The target was a blue (type 1) copper domain-containing protein from Flavobacteriaceae: MTLTTVLYTNAQTMKKDAMMAAADQVNIISLEQTAGEFTQKSVTVNAGTYIFEVANNGVDHNVGFVLVRKGDDLSKPENHIKTAYVTAPVGTDKSETSQPTTLTKGEYVYFCPLNPTSTDNLLIVK

The starting binder was an antibody Fv: VH: QVQLVQSGAEVKKPGASVKVSCKAFGYTLLYSEIHWVRQAPGQGLEWVGWIDVFFGDTNYAQKFQGRVTMTRDTSISTAYMELSRLRSDDTAVYYCARFVYKKELDLIWGQGTMVTVSS VL: DIQMTQSPSSVSASVGDRVTIACRASESVSNSLNWYQQRPGKAPQLLIYAASKLQSGVPSRFSGSGSGTDFTLTINSLQPEDFATYYCQQLRSSTKTFGGGTKLEIK

Backbone model:
């Protein structure tokens, strides 16, 4: 019997609620990873609420997704916008989605936590 | 410099459990896969399982399913492997290894932990 | 779990020899295969990843080849420090199984 289920179960519940809300009212930002990088280096959207969909295209290990406001220290987990985390590790040739994430005007950086050298990706919110 | 330091040798009786720790120094464990590999005396390497430290997700070799649990505590940069219902053929050196996927594979091993199971 | 079969289980050779070690997977692992060297009493060391890519700091006398189910580690011009046990490991599936090992001994 593991107690890690408590936090994981809460995250799963939030993920399910977010996906249902996304189906009703929100746009999707689709991103793809290949080895060592996101294929999209820059994305521009209007302010609003979005679901991130992250695809693993041929990477032989799990990948993830982290969103941080530009200028914040990427190495500090407290700066991560946690609703933008994908709901499960993204396995080879699979896709996963985030919870709904409200984006306000400004700039954000996105990266993969299992491939942190790819930190030059920019999300611009008008 | 990155280093993995494992907990000390253990002597256990059959039916007991053992929990081996693997602490990372020099860098955060957060962006790692931690694999556990064992080697019985005079025998080859046997993969036990791994943990994705960021998500906490695990995969175990079939023969250990139901007896092994892998966990981590990112606040102290430490991964754990717990093996229950020990039997004499679980006697082995248990290694942790940190896998980081970059343009090349960055792989670091712990020093190994001897676990002896005897009555 | 994917079964990995190494052959031979041991080989005797002299300094300067060329040695070939084989590894066979029970199903395709594409090129997701590592080779390791282990000296007695030490943790294994990575030699080759992705079937054929030489890890930094590993001498060029080591090479790996193959894909799918059949893989080979070759050591050209064997040196005294190469007498060790060698393992393959597949990383394609969710369980990352090792081969049984090949012990390379001095003749």
């Amino acid at each position: 019997m593991t107690l890690t289920t408590v936090l994981y179960t809460n995250a799963q519940t939030m993920k399910k609620d977010a996906m249902m809300a996304a189906a009703d009212q929100v746009n999707i930002i689709s991103l793809e990873q290949t080895a060592g990088e996101f294929t999209q280096k820059s994305v521009t959207v209007n302010a609003g609420t979005y679901i991130f969909e992250v695809a693993n295209n041929g990477v032989d290990h799990n990948v993830g997704f982290v969103l941080v406001r530009k200028g914040d220290d990427l190495s500090k987990p407290e700066n991560h916008i946690k609703t933008a985390y994908v709901t499960a590790p993204v396995g080879t040739d699979k896709s996963e989605t985030s919870q709904p994430t409200t984006l306000t005007k400004g700039e954000y950086v996105y990266f993969c936590p299992l491939n942190p050298t790819s930190t030059d990706n920019l999300l611009i919110v008008k | 410099q990155v280093q993995l330091v494992q907990s000390g040798a253990e002597v256990k009786k059959p039916g007991a459990s053992v929990k081996v720790s693997c602490k990372a120094f020099g860098y955060t464990l957060l962006y790692s896969e931690i694999h556990w590999v064992r080697q019985a005396p005079g025998q080859g390497l046997e993969w036990v399982g791994w943990i994705d430290v960021f998500f906490g997700d695990t995969n175990y070799a079939q023969k250990f399913q139901g007896r092994v649990t892998m966990t981590r505590d990112t606040s102290i940069s430490t991964a754990y492997m717990e093996l229950s219902r020990l039997r004499s053929d679980d006697t082995a050196v248990y290694y942790c290894a940190r896998f980081v996927y970059k343009k090349e594979l960055d792989l670091i091993w712990g020093q190994g932990t001897m676990v002896t199971v005897s009555s | 779990d994917i079964q990995m079969t190494q052959s031979p289980s041991s080989v005797s050779a002299s300094v300067g020899d060329r040695v070939t070690i084989a590894c066979r997977a029970s199903e395709s692992v594409s090129n997701s295969l590592n080779w390791y060297q282990q000296r007695p009493g030490k943790a294994p060391q990575l030699l080759i990843y992705a079937a054929s890519k030489l890890q930094s700091g590993v001498p060029s006398r080591f090479s790996g080849s193959g894909s799918g189910t059949d893989f080979t580690l070759t050591i050209n011009s064997l040196q005294p420090e190469d007498f060790a046990t060698y393992y393959c490991q597949q990383l394609r599936s969710s369980t990352k199984t090792f081969g049984g090992g090949t012990k390379l001994e001095i003749k």

The site lay mostly on target loops. Binder residues are marked HC (heavy chain) or LC (light chain) and numbered sequentially along each chain; unmarked residues belong to the target. At the start, HC Leu30, HC Tyr31, HC Phe54 and HC Phe55 covered a largely nonpolar surface that included Val66, Pro77, Tyr85, Pro89, Phe111, Pro113 and Pro116. At a more polar stretch, HC Tyr101 rested against His61 and LC Ser32 hydrogen-bonded to Asp60. All structures and outcomes here were computed, and none was tested experimentally.

In trial 1, the binder took on HC Y101H, K102D and E104P, and its predicted engagement with the target was greatly enhanced. HC His101 kept the contact with His61. Whereas HC Lys102 had only grazed Thr117, the shorter aspartate, a good acceptor for a hydroxyl group, hydrogen-bonded to it. HC Pro104 made no lasting contact but may have stiffened the CDR-H3 loop, and HC Phe55 gained a contact with Val63. The three mutations shared the credit, and this variant became the current lead.

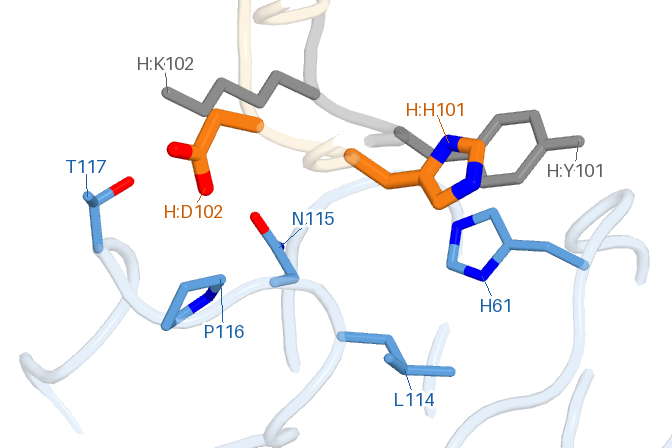
HC Y101H and K102D are shown near His61 and Leu114 to Thr117, with old side chains gray, new ones orange and target residues blue. In every panel, a dashed line is a polar contact in that particular model; the text goes by what most predictions agree on, which may be fewer bonds.

When HC Y27L and D102Y were applied in trial 2, predicted binding went up. HC Tyr102 gave up the bond to Thr117, but its larger side chain lay against Ala35, Gly36 and Asn115 and hydrogen-bonded to His61. Elsewhere, HC Asp57 bonded to Asn62 and HC Lys103 reached Thr117, while HC Phe55 left Val86. HC position 27 stayed out of the interface, although an indirect effect was possible. Both mutations were carried forward.

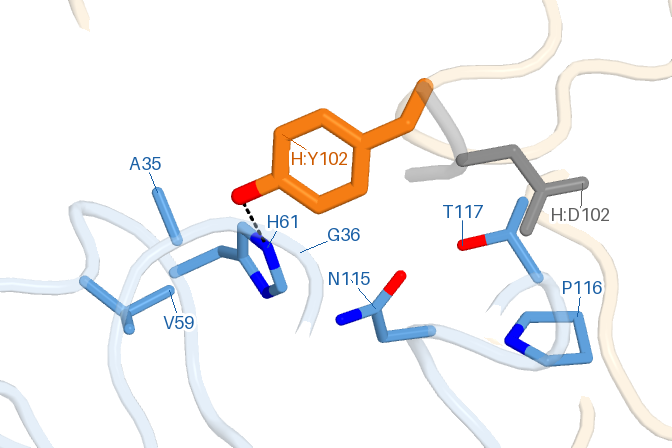
HC D102Y is shown with Ala35, Gly36, His61, Asn115 and Thr117.

After HC L30F, Y31L and Y102K in trial 3, the binder was predicted to bind far more loosely. HC Phe30 kept Pro77 and added His80. However, HC Tyr31 had by then been hydrogen-bonding to His80 and the Leu74 backbone, and leucine, which has no hydroxyl, retained only the packing against Phe111 and Pro113. HC Lys102 merely brushed Asn115. The current lead was kept.

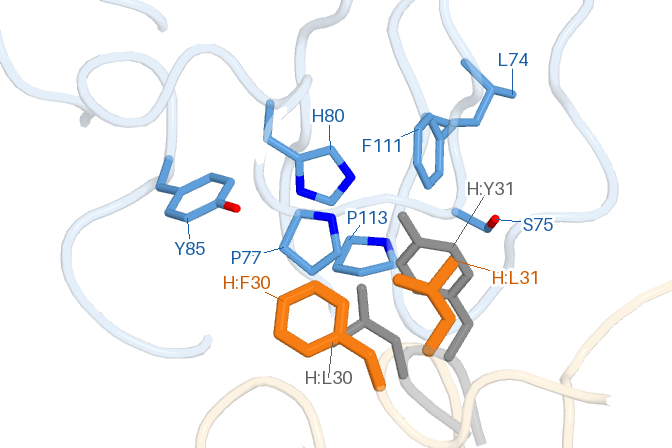
HC L30F and Y31L are shown with Leu74, Pro77, His80, Phe111 and Pro113.

Trial 4 combined HC Y31L, Y102K and K103P, and the modelled effect was to reduce binding sharply relative to the current lead. HC Leu31 covered Phe111, Pro113 and Pro116 but again lacked the hydrogen bonds. HC Lys102 and HC Pro103 scarcely reached Thr117, and HC His101 lost His61. A new bond from HC Thr28 to the Ser75 backbone apparently could not compensate, and the mutations were dropped.

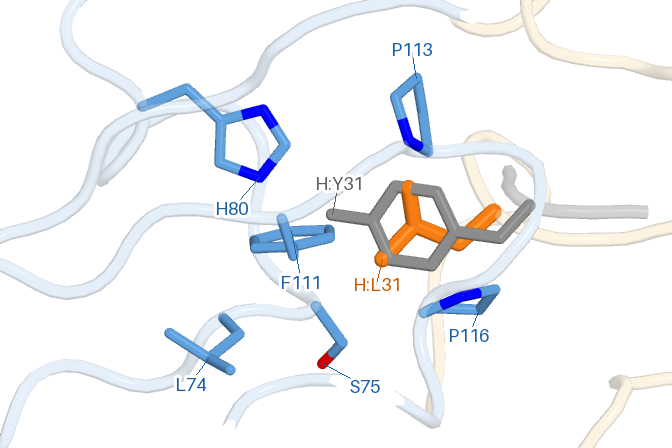
HC Y31L is shown with Ser75, His80, Phe111, Pro113 and Pro116.

With HC H101I and K103N in trial 5, the binder's expected engagement was severely impaired. The replaced residues had rested on His61 and Thr117. A branched isoleucine may have fitted His61 less well than a flat ring, but the variant could not be placed reliably on the target, so no new contacts could explain the loss. It was set aside.

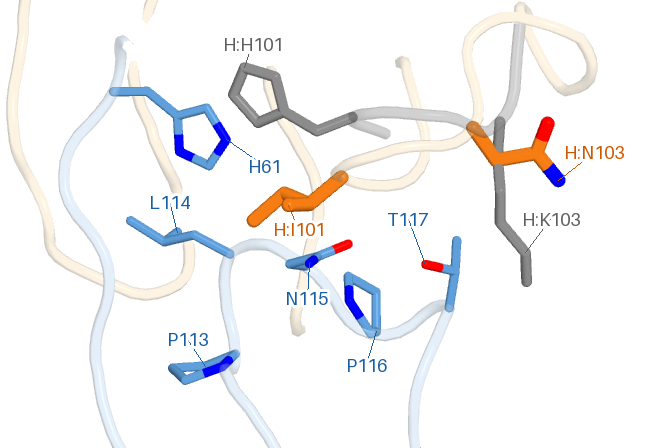
HC H101I and K103N are laid onto the earlier design's pose, near His61 and Thr117.

When trial 6 applied HC T28S, D52R and F54Y, computed binding fell steeply. In the current lead, HC Thr28 only skimmed Ser75, HC Asp52 lay against Leu114, and HC Phe54 sat among Val66, Tyr85 and Pro113. A long, positive arginine or an added hydroxyl might have disturbed this nonpolar patch, though without a dependable pose that remained conjecture. None of the three was retained.

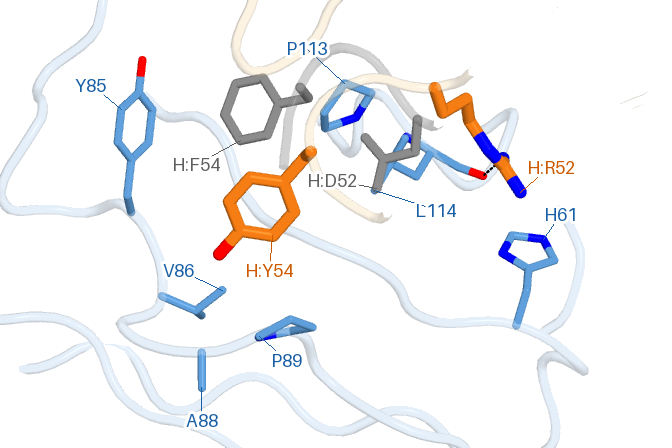
HC D52R and F54Y are shown with Tyr85, Pro89, Pro113 and Leu114.

After HC Y31R, D57S and K103A in trial 7, the binder was expected to hold on much more loosely. It also sat differently. HC Arg31 met His61 and Leu114 instead of the tyrosine's site around Phe111, HC Ser57 bonded to the Ser75 backbone instead of Asn62, and HC Ala103 made only glancing contacts away from Thr117. These new partners reflected a rearranged complex, and the variant was discarded.

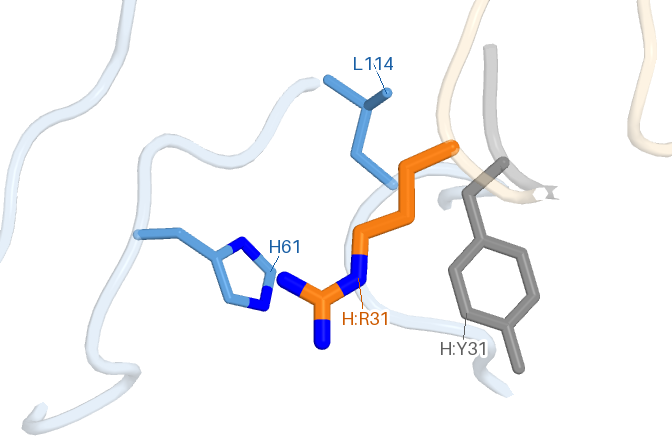
HC Y31R is shown with His61 and Leu114, with the old binder laid onto the new pose.

The predicted effect of HC Y31L and Y102Q, in trial 8, was a large reduction in binding. Leucine again preserved nonpolar packing while losing Leu74 and His80. HC Gln102 hardly touched Asn115, and HC Lys103 lost Thr117. Since HC Y31L always came with a change at HC position 102, its own cost could not be separated. The current lead stood.

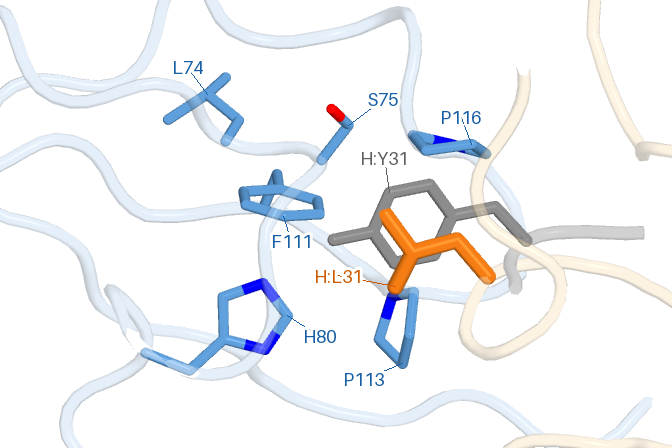
HC Y31L is shown with Leu74, His80, Phe111, Pro113 and Pro116.

In trial 9, the binder acquired HC Y102D and L105E, and its modelled engagement was enhanced. The restored aspartate gave up Ala35, Gly36 and His61 but stayed against Asn115, hydrogen-bonding to the Thr117 side chain and the backbones of Thr117 and Ser118. A compact carboxylate plausibly suited this loop because it can accept several hydrogen bonds at once. HC Tyr31 also gained Ser75. HC Glu105, like the leucine before it, had no stable contact, but may have helped indirectly. This variant became the current lead.

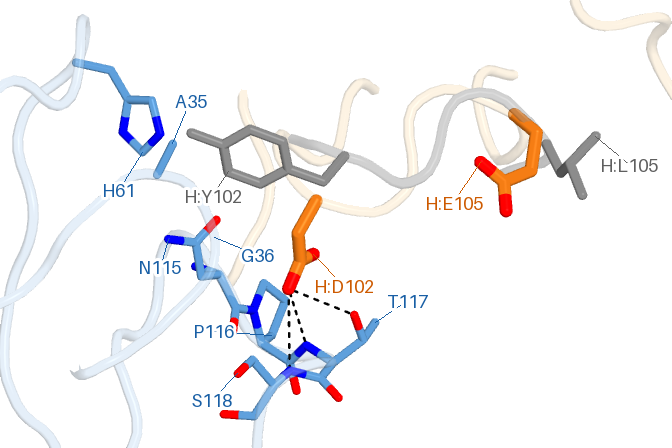
HC Y102D and L105E are shown with His61, Asn115, Thr117 and Ser118.

When HC L27Y, D102K and P104E were applied in trial 10, predicted binding dropped sharply. All three restored starting residues, yet no trustworthy pose emerged. A lysine side chain cannot accept the hydrogen bonds that aspartate can, and losing the proline may have loosened the loop. Contacts gave no guidance at HC positions 27 and 104. The reversions were rejected.

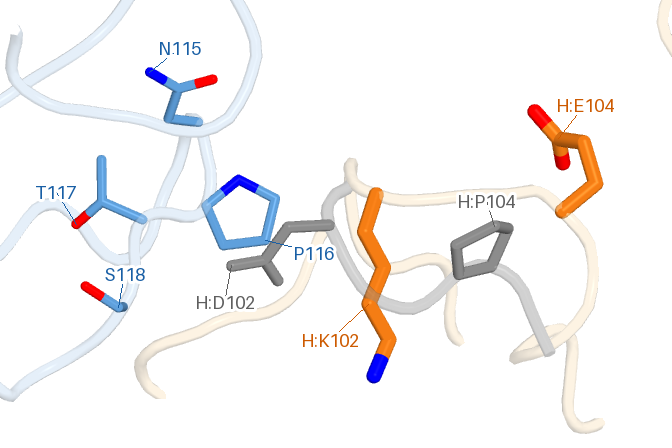
HC D102K and P104E are shown with Asn115 to Ser118.

After HC D57G and H101L in trial 11, the binder was modelled as binding far more weakly. Glycine removed the hydrogen bond to Asn62. HC Leu101 still met His61 but lost the histidine's contact with Leu114, and neighboring HC Asp102 lost its bond to Ser118, suggesting a small shift in the loop. Neither mutation was kept.

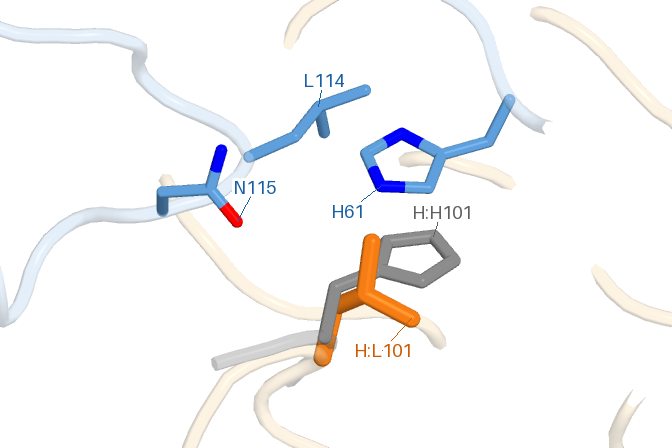
HC H101L is shown with His61, Leu114 and Asn115.

What HC D52R and F54M did in trial 12 was to reduce predicted binding greatly. Methionine is nonpolar but lacks the flat ring that had met Val66, Tyr85 and Pro113, and arginine may again have crowded Leu114. The pose was too uncertain to distinguish these explanations, and the current lead remained.

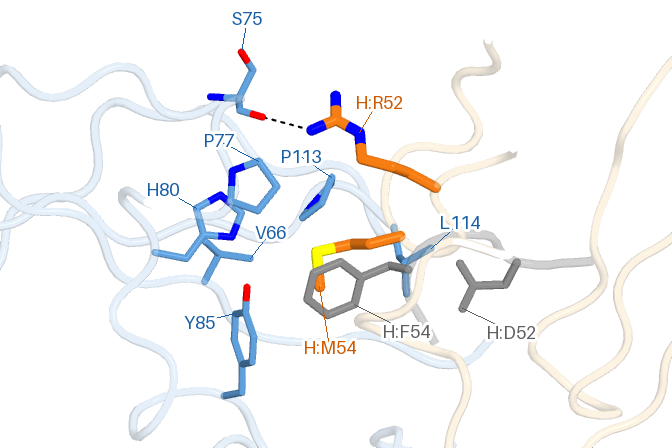
HC D52R and F54M are shown with Val66, Tyr85, Pro113 and Leu114.

When the binder took on HC F54S and F55Y in trial 13, its computed engagement was strongly impaired. Serine removed one aromatic ring, while tyrosine added a hydroxyl to the other, which had lain against Val63, Gly64, Pro89 and Leu114. No reliable complex resulted. Because HC Asp52 was untouched, at least one phenylalanine appeared to matter in its own right, and both were retained.

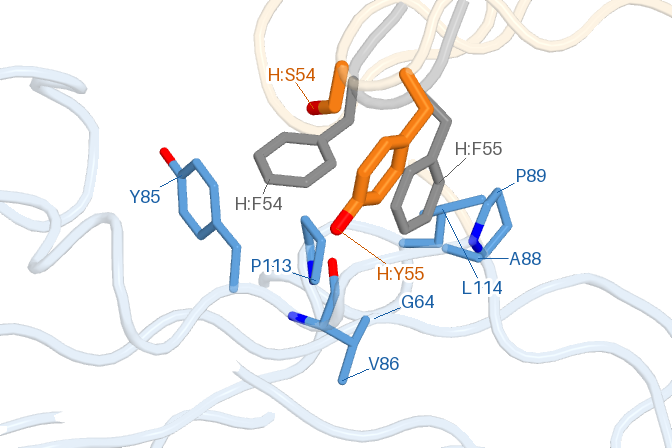
HC F54S and F55Y are laid onto the earlier design's pose, near Gly64, Tyr85, Pro89 and Leu114.

After HC Y31K, D52R and F54H in trial 14, much looser binding was predicted. The mutations put charged or polar groups where two aromatic rings had flanked Pro113, and reversed the charge beside Leu114. Burying such groups was probably costly, although the variant had no credible pose to examine. It was not adopted.

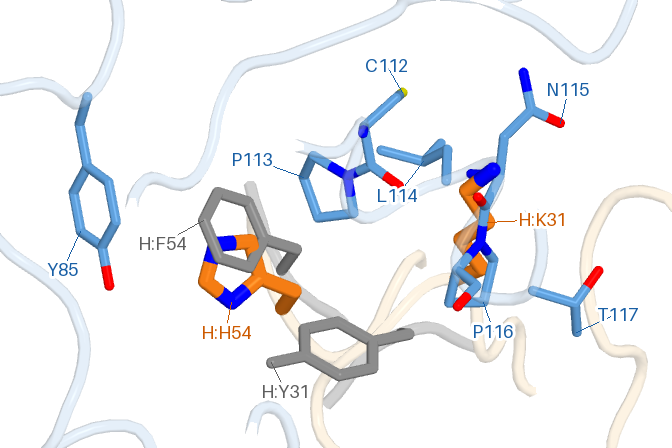
HC Y31K and F54H are laid onto the earlier design's pose, near Tyr85, Pro113 and Pro116.

The best design came from trial 9. It carried HC Y27L, Y101H, K102D, E104P and L105E and was predicted to bind far better than the start: VH: QVQLVQSGAEVKKPGASVKVSCKAFGLTLLYSEIHWVRQAPGQGLEWVGWIDVFFGDTNYAQKFQGRVTMTRDTSISTAYMELSRLRSDDTAVYYCARFVHDKPEDLIWGQGTMVTVSS VL: DIQMTQSPSSVSASVGDRVTIACRASESVSNSLNWYQQRPGKAPQLLIYAASKLQSGVPSRFSGSGSGTDFTLTINSLQPEDFATYYCQQLRSSTKTFGGGTKLEIK

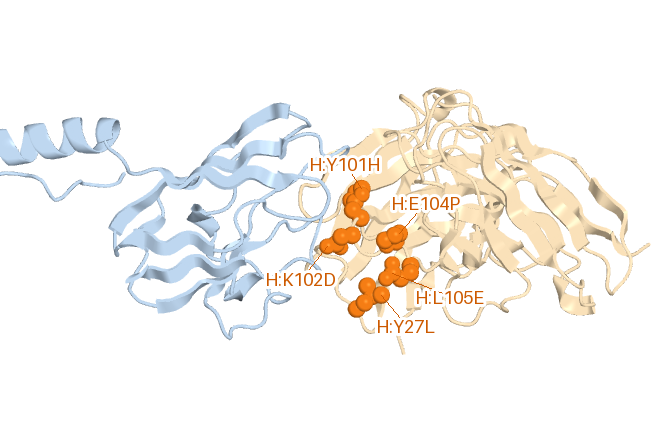
The final complex is shown with the target pale blue, the binder pale orange and side chains that differ from the start as orange spheres.

Against this target, the predictions favored aromatic packing supported by specific polar contacts. HC Tyr31 covered Phe111, Pro113 and Pro116 while bonding to Leu74 and His80, and HC Phe54 and HC Phe55 covered the surface around Val66, Tyr85 and Pro89. HC Leu30 met Pro77, HC Val100 met Pro116, and the short HC Asp52 fitted beside Leu114. The favored polar arrangement paired HC Asp57 with Asn62, HC His101 with His61, HC Lys103 with Thr117, and LC Arg92 with Asp60 in a salt bridge. HC position 102 did well with an aspartate bonding to Thr117 and Ser118, or with a tyrosine reaching His61.

The predictions disfavored variants that replaced the aromatics at HC 31, 54 or 55, lost HC Asp57 or HC Lys103, or carried arginine at HC 52, an aliphatic residue at HC 101, or lysine or glutamine at HC 102. Every trial changed several residues, so these preferences were inferred from combinations.